Scientist: A tryptophan stands out at this site, on a target helix with acidic residues nearby. The target is a resolvase/invertase-type recombinase catalytic domain from Vibrionaceae.

Target sequence: MKRIGFVLLDQDREMQSYELNKAGCNAVIESLCIDDAIEQLSEGDVLVLWRMDKLAQSVEELKPKLDRVQGCGACLELIFEGLNTCDDGEWLSQLIEVVNKL

Starting minibinder: MRRAARKFRRLLRRARRLRRRFEVSPEAIKELLRDVVREMRSDGISPIDAIHILARLMYRLKSRRSRRRLRRLVIRELREYVDEL

Co-folded model of the target and the binder:
């Protein structure tokens, strides 16, 4: 099981790096595209992000990205939200879906 | 846009205060949900901001029974708002 951190190369780069360092990651990938980090996931891995908006820029894209992570057999950890999809994955999916319809 | 950030912070603080109670009032949760939906529909906060606020209710809540109860309440109430459209 590896903890792979992802830093989106945007205006929040330093905060993401800081928080990922505190959380502890085996590797950190910095890119303009989170797909580069998702491609590195294996079953049992954890993708670690600072916040939900670093997974996708719109609520419509959140579910597909979450599905890709979970489809790899990996979990998503969100530092700011205090969520890990190993524990709360179904609820987070339901929440994203219902918010998208509101 | 500065208005959205202030509204987000206010709602986030409310969610944090509700979480600290051991016996979270369903009425207080329903009031928060109503305000979050209202602000999201009026573009006072983004949909992603709404998810941030609602996820914060679960933040480090250790009781499995409390988490399950809160999870069901949140989803059920939000679905009722969808049905009212």
């Amino acid at each position: 099981m590896k903890r792979i951190g992802f830093v989106l190369l945007d205006q929040d780069r330093e905060m993401q790096s800081y928080e990922l360092n505190k959380a502890g990651c085996n590797a950190v990938i910095e890119s303009l595209c989170i797909d580069d980090a998702i491609e590195q996931l294996s079953e049992g891995d954890v993708l670690v992000l600072w916040r939900m908006d670093k997974l996708a820029q719109s609520v419509e894209e959140l579910k597909p990205k979450l599905d890709r992570v979970q489809g790899c057999g990996a979990c998503l950890e969100l530092i700011f939200e205090g969520l890990n999809t190993c524990d709360d994955g179904e609820w987070l999916s339901q929440l994203i879906e219902v918010v998208n319809k509101l | 846009m500065r208005r959205a950030a202030r509204k987000f912070r206010r709602l986030l603080r409310r969610a944090r205060r509700l979480r600290r109670r051991f016996e979270v009032s369903p009425e207080a949760i329903k009031e928060l949900l109503r305000d979050v939906v209202r602000e999201m529909r009026s573009d006072g906060i983004s949909p992603i901001d709404a998810i941030h606020i609602l996820a914060r209710l679960m933040y480090r809540l250790k009781s499995r029974r409390s988490r399950r109860r809160l999870r069901r309440l949140v989803i059920r109430e939000l679905r009722e708002y969808v049905d009212e459209l």

What lies around that tryptophan?

Colleague: Trp91 leads into a hydrophobic stretch that includes Leu95, Val98 and Val99, while Asp88 and Glu81 supply negative charge. Every structure and outcome here is a computer prediction, with no assay behind it. Swaps are always in the binder, and their contact partners are the target's. Each mutant is compared with its parent, the best design so far.

Scientist: Take leucine 54 to isoleucine with arginine 71 to proline. Leu54 rests on Leu95, while Arg71 forms a salt bridge with Asp88 and meets Trp91 through packing and a backbone hydrogen bond. Is the predicted effect on affinity enhancing, neutral or detrimental?

Colleague: Neutral, so the parent stays. Ile54 keeps Leu95, and Pro71 retains only the Trp91 packing. That suggests the polar bonds at 71 are dispensable, though contacts also shift elsewhere.

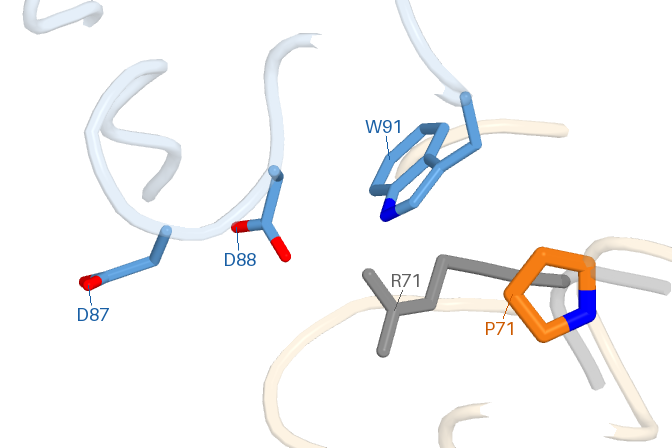
Arginine 71 to proline near Asp88 and Trp91, with the old side chain gray, the new one orange and target residues blue. Here and below, any dashes link polar atoms that lie close in one sampled model; the text goes by what most predictions agree on, which may be fewer bonds.

Scientist: Methionine 58 to glutamate, with arginine 67 to glutamate? Met58 lies against Trp91, and Arg67 grazes Asp88. Is this mutant predicted to bind worse than the parent?

Colleague: Yes, far worse, and the model cannot place it reliably. Adding negative charges near Asp88 probably causes repulsion, but either swap could be responsible.

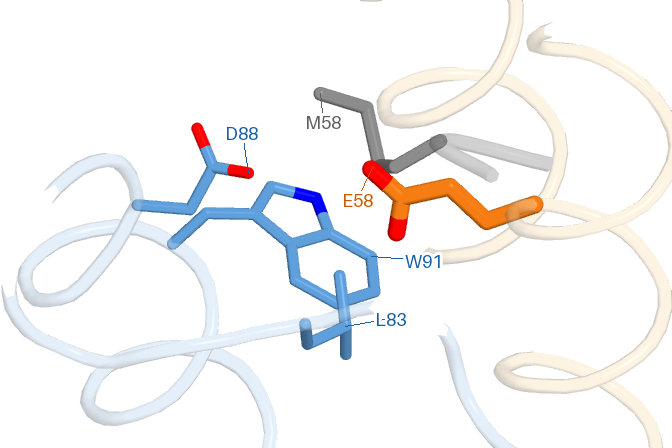
Methionine 58 to glutamate beside Leu83, Asp88 and Trp91.

Scientist: Leucine 78 to methionine, with leucine 85 to glutamate? Leu78 contacts Val98, and Leu85 brushes Lys101. Favourable or unfavourable for predicted binding?

Colleague: Neither; it looks neutral. Met78 still covers Val98, plausibly because it is similarly hydrophobic, and Glu85 finds no lasting partner.

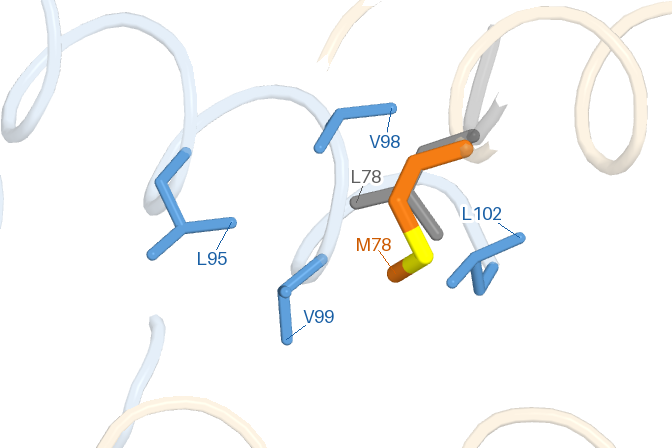
Leucine 78 to methionine near Leu95, Val98 and Val99.

Scientist: Consider tyrosine 59 to lysine with arginine 71 to glutamine. Tyr59 leans on Glu81 and Gly82, and Arg71 holds Asp88 and Trp91. How would you classify the predicted effect?

Colleague: Enhancing, and this becomes the parent. Lys59 stays on Gly82 and hydrogen bonds to the Phe80 backbone. Gln71 keeps its hold on Trp91 and hydrogen bonds to Asp88, which now forms a salt bridge with the binder's Arg67. This polar network may suit the acidic surface better, though neither swap can claim the gain alone.

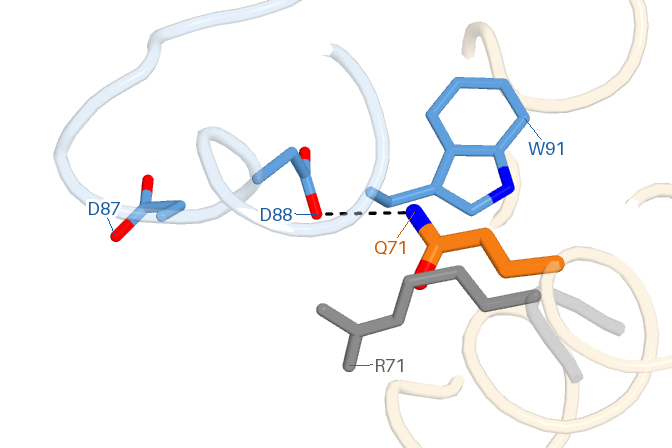
Arginine 71 to glutamine beside Asp87, Asp88 and Trp91.

Scientist: Lysine 59 to phenylalanine, with valine 74 to isoleucine? Lys59 has those Phe80 and Gly82 contacts, and Val74 only skims Trp91 and Leu95. Is predicted binding worse?

Colleague: No, it is equivalent. Phe59 keeps Gly82 without the hydrogen bond, while the longer Ile74 reaches Trp91. A small loss and gain may cancel.

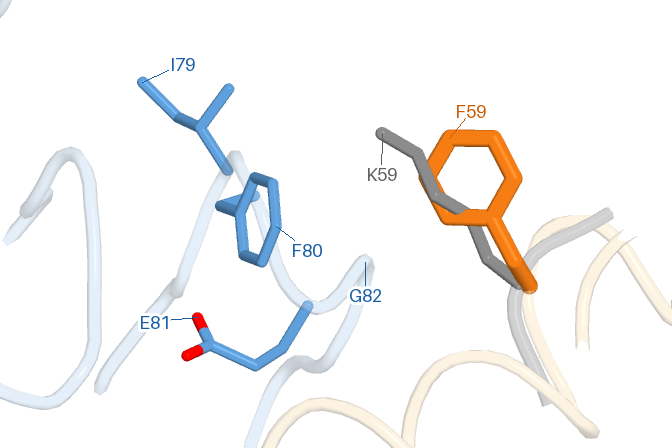
Lysine 59 to phenylalanine near Phe80, Glu81 and Gly82.

Scientist: Histidine 52 to glutamine, with methionine 58 to lysine? His52 sits against Phe80 and Glu81, hydrogen bonding to the latter, and Met58 is on Trp91. Is the prediction favourable?

Colleague: It looks neutral. Gln52 preserves those contacts and adds a hydrogen bond to Asp53. Lys58 lies along Trp91 and forms a salt bridge with Asp88. Its hydrocarbon stem and positive tip may explain why it fits where the glutamate mutant did not.

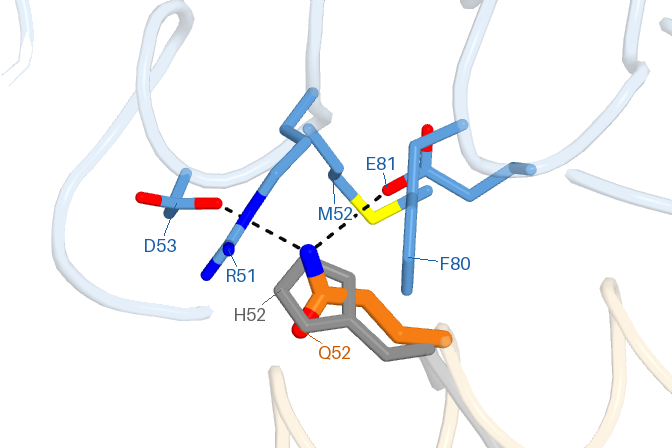
Histidine 52 to glutamine near Asp53, Phe80 and Glu81.

Scientist: Next comes arginine 67 to lysine with leucine 78 to lysine. Arg67 pairs with Asp88, and Leu78 covers Val98. Does the model call that enhancing, neutral or detrimental?

Colleague: Strongly detrimental, with no dependable bound structure. Position 67 keeps its charge, so I suspect the charge placed against hydrophobic Val98, where methionine is tolerated. The swaps aren't separated, however.

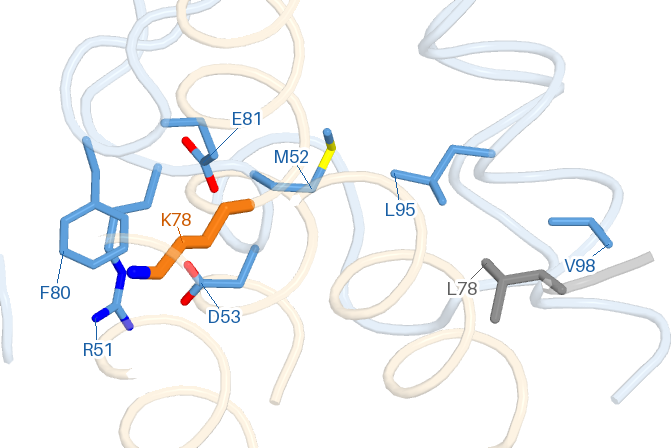
Leucine 78 to lysine overlaid on the parent's pose, with Leu95 and Val98 among the target residues.

Scientist: Alanine 55 to valine, with isoleucine 75 to valine? Ala55 touches Glu81 and Leu83, and Ile75 spans Trp91, Gln94 and Leu95. Is this expected to bind worse?

Colleague: No, about the same. Val55 keeps its neighbours and adds Trp91, while the shorter Val75 retains only Gln94. Extra bulk on one binder helix may offset its removal from the other.

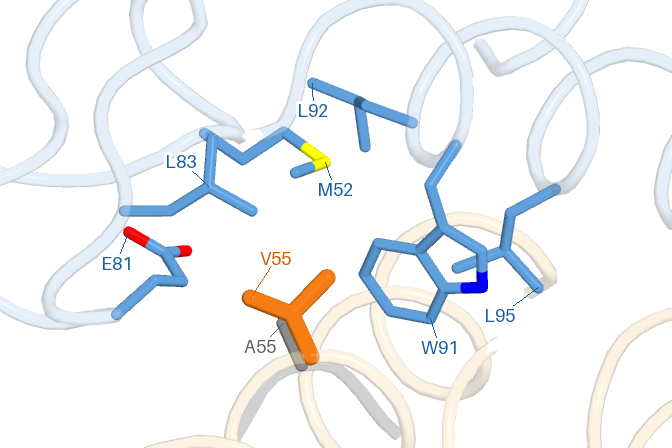
Alanine 55 to valine near Glu81, Leu83 and Trp91.

Scientist: Serine 42 to glycine, with histidine 52 to glutamine? Ser42 has no regular target contact, and His52 meets Phe80 and Glu81. Favourable or unfavourable in the model?

Colleague: Favourable, and both swaps enter the parent. Gln52 hydrogen bonds to Asp53 and Glu81, and the binder's Lys59 gains a hydrogen bond to the Ile79 backbone. An amide plausibly suits that acidic pair. Yet Gln52 brought no gain alongside Lys58, and Gly42 has no steady partner, so the credit is uncertain.

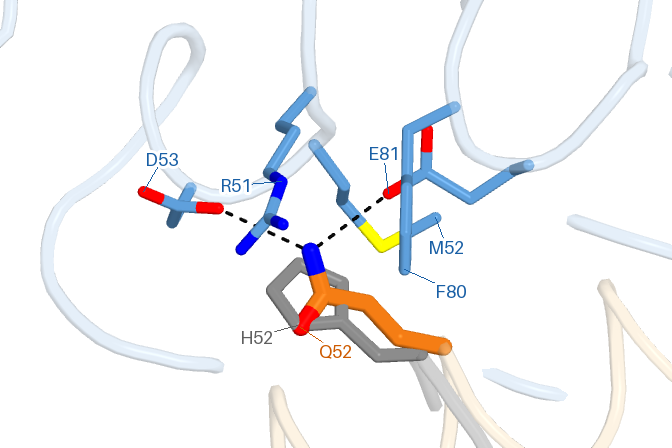
Histidine 52 to glutamine with Arg51, Asp53 and Glu81 drawn.

Scientist: Valine 24 to isoleucine, with proline 47 to alanine? Val24 has no stable target contact, and Pro47 rests on Val59. Which class does the prediction fall in?

Colleague: Neutral. Ile24 finds no partner either, and Ala47 only skims Val59 and Val99. The binder's Ile48 picks up Val59, perhaps compensating.

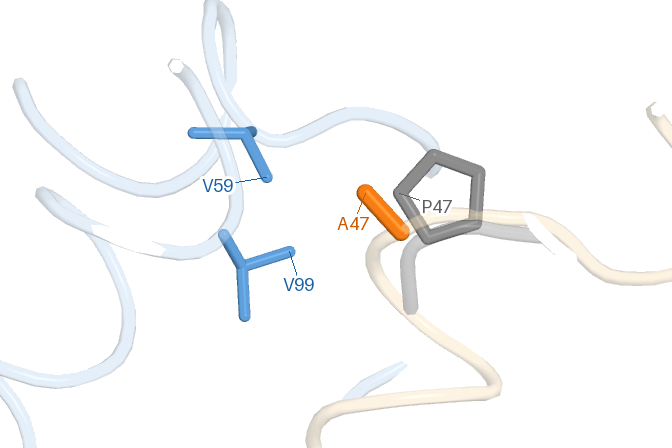
Proline 47 to alanine near Val59 and Val99.

Scientist: Isoleucine 51 to phenylalanine, with arginine 56 to asparagine? Ile51 nestles among Met52, Leu95, Ile96 and Val99. Arg56 lies over Phe80 and Glu81 and hydrogen bonds to the Phe80 backbone. Is predicted binding worse?

Colleague: Yes, much worse. Phe51 trades Val99 for Leu92, Asn56 hardly reaches its neighbours, and the binder's Gln52 loses Asp53. The ring may be too bulky for that hollow and displace the helix, though the shorter Asn56 could contribute.

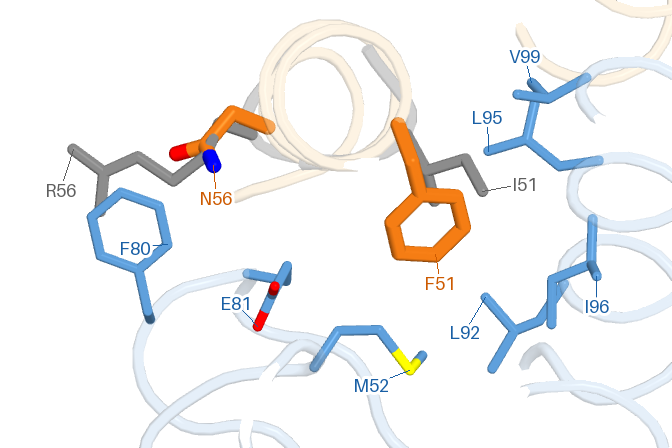
Isoleucine 51 to phenylalanine and arginine 56 to asparagine, with Met52, Phe80, Glu81 and Leu95.

Scientist: Methionine 40 to tyrosine, with valine 82 to leucine? Met40 contacts Val99 and Leu102, and Val82 contacts Lys101 and Leu102. Favourable or unfavourable, as modelled?

Colleague: Unfavourable. Both keep their partners, and Tyr40 even hydrogen bonds to the Val99 backbone, while the binder's Leu85 loses Leu102. The larger side chains may crowd the target's C-terminus, but the contacts don't clearly explain the drop.

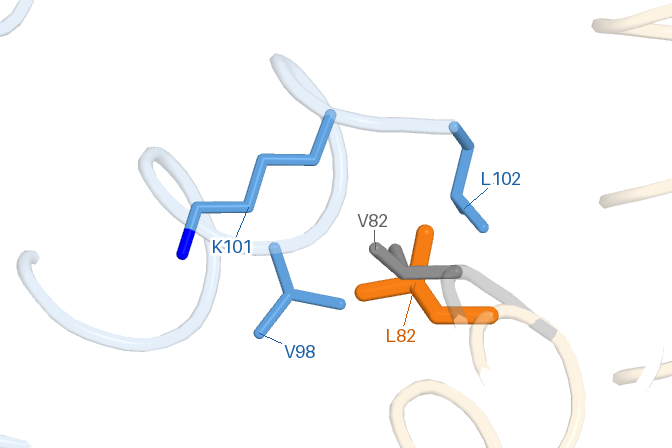
Valine 82 to leucine beside Val98, Lys101 and Leu102.

Scientist: Now phenylalanine 8 to tyrosine with leucine 85 to lysine. Phe8 grazes Phe80, and Leu85 rests on Leu102. How does the predicted effect classify?

Colleague: Neutral. Tyr8 hydrogen bonds to Arg51, while Lys85 only brushes Lys101 and Leu102. Both positions seem peripheral.

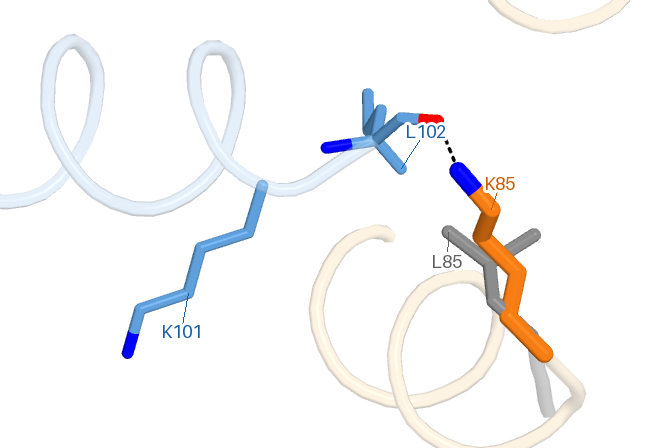
Leucine 85 to lysine near Lys101 and Leu102.

Scientist: Methionine 40 to serine, with arginine 56 to glutamate? Met40 covers Val99 and Leu102, and Arg56 engages Phe80 and Glu81. Is this computed to bind worse?

Colleague: No, it is equivalent, although neither new residue keeps a steady contact. The binder's Arg41 settles against Leu102, which hardly explains it. Apparently Met40 and Arg56 are dispensable, which points toward Phe51 as the trouble in the mutant with Asn56.

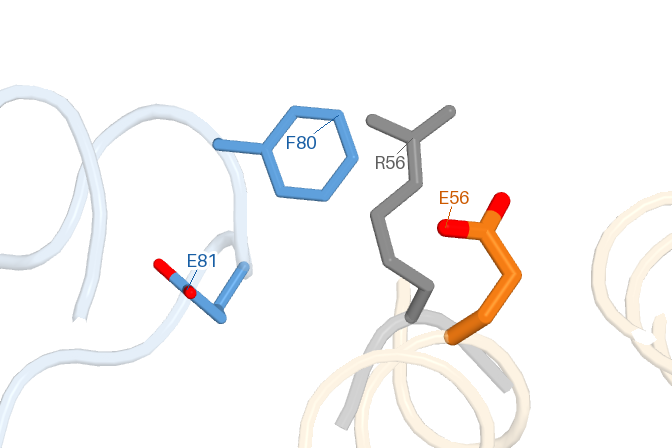
Arginine 56 to glutamate beside Phe80 and Glu81.

Scientist: Phenylalanine 8 to glutamate, with leucine 85 to isoleucine? Again, Phe8 skims Phe80 and Leu85 touches Leu102. Is that predicted to help or hurt?

Colleague: Neither. Glu8 forms a salt bridge with Arg51, and Ile85 keeps Leu102. A charge pair at the rim probably earns little, since water competes for both partners.

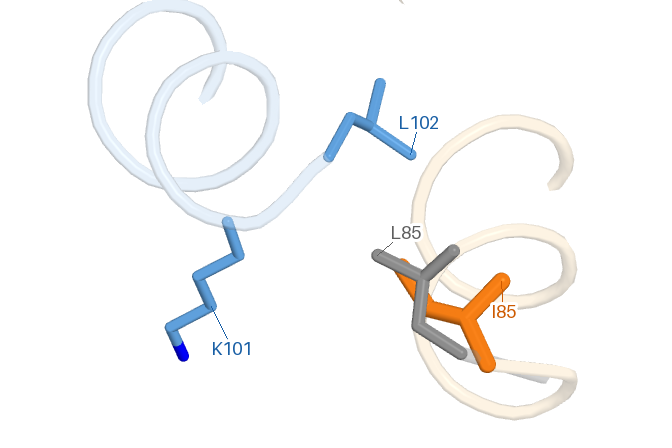
Leucine 85 to isoleucine near Lys101 and Leu102.

Scientist: Proline 47 to isoleucine, with glutamine 71 to arginine? Pro47 meets Val59, and Gln71 hydrogen bonds to Asp88 and holds Trp91. Enhancing, neutral or detrimental for predicted affinity?

Colleague: Severely detrimental. Ile47 still meets Val59, and Arg71 keeps Trp91 and restores the Asp88 salt bridge, so the contacts leave this unexplained. Position 47 accepts alanine but may lack room for isoleucine, and the swap at 71 also undoes part of an earlier improved pair.

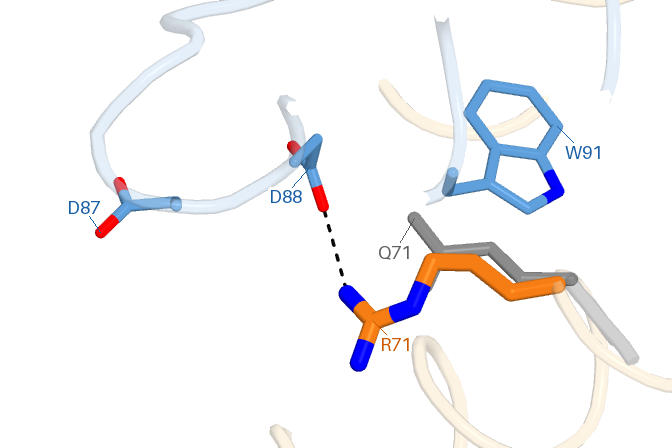
Glutamine 71 to arginine beside Asp87, Asp88 and Trp91.

Scientist: Leucine 54 to aspartate, with arginine 68 to histidine? Leu54 lies on Leu95, while Arg68 pairs with Asp88 and hydrogen bonds to the Asp87 backbone. Is predicted binding worse?

Colleague: Yes, far worse, and no trustworthy complex emerges. Burying a carboxylate against Leu95, where isoleucine is accepted, is probably costly. Histidine also lacks arginine's reach and dependable charge, so both swaps may matter.

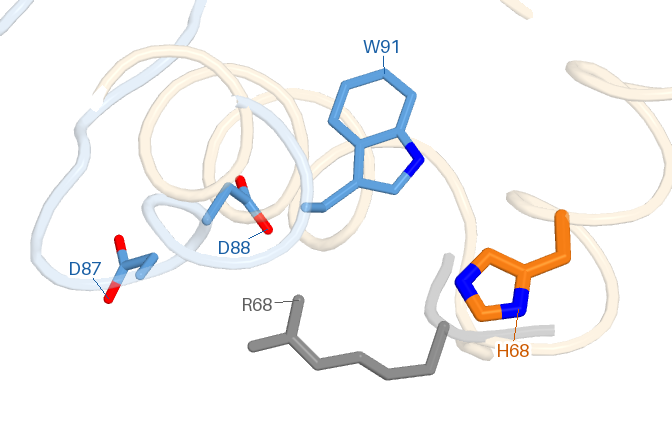
Arginine 68 to histidine overlaid on the parent's pose, near Asp87, Asp88 and Trp91.

Scientist: Which design comes out best overall?

Colleague: The one carrying tyrosine 59 to lysine, arginine 71 to glutamine, serine 42 to glycine and histidine 52 to glutamine. Its interface is confidently modelled, and it is predicted to bind better than the start.

Final sequence: MRRAARKFRRLLRRARRLRRRFEVSPEAIKELLRDVVREMRGDGISPIDAIQILARLMKRLKSRRSRRRLQRLVIRELREYVDEL

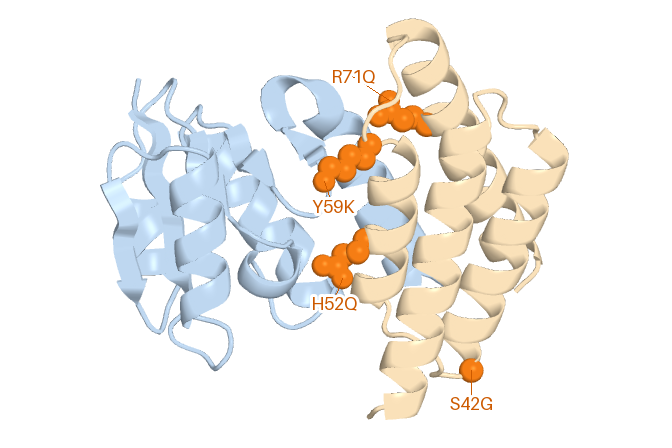
The final complex, with the target pale blue, the binder pale orange and side chains that differ from the start as orange spheres.

Scientist: So what does this target want from a binder?

Colleague: The predictions favor a hydrophobic face against the target's last helix: the binder's Ile51 and Leu54 on Leu95, Leu78 on Val98, and Met58 and Ile75 around Trp91. Similar aliphatic residues are tolerated at 54, 75 and 78, as is lysine at 58. Around that face, they favor hydrogen bond donors and positive charges: the binder's Gln52 at Asp53 and Glu81, Lys59 by the Phe80 backbone, and Arg67, Arg68 and Gln71 at Asp88. Binder positions 8, 56 and 85 look permissive.

Because the swaps come in pairs, the warnings are inferences. The predictions argue against charges at 54 or 78, acidic side chains facing Asp88, and extra bulk at 47, at 51, or at 40 and 82 together.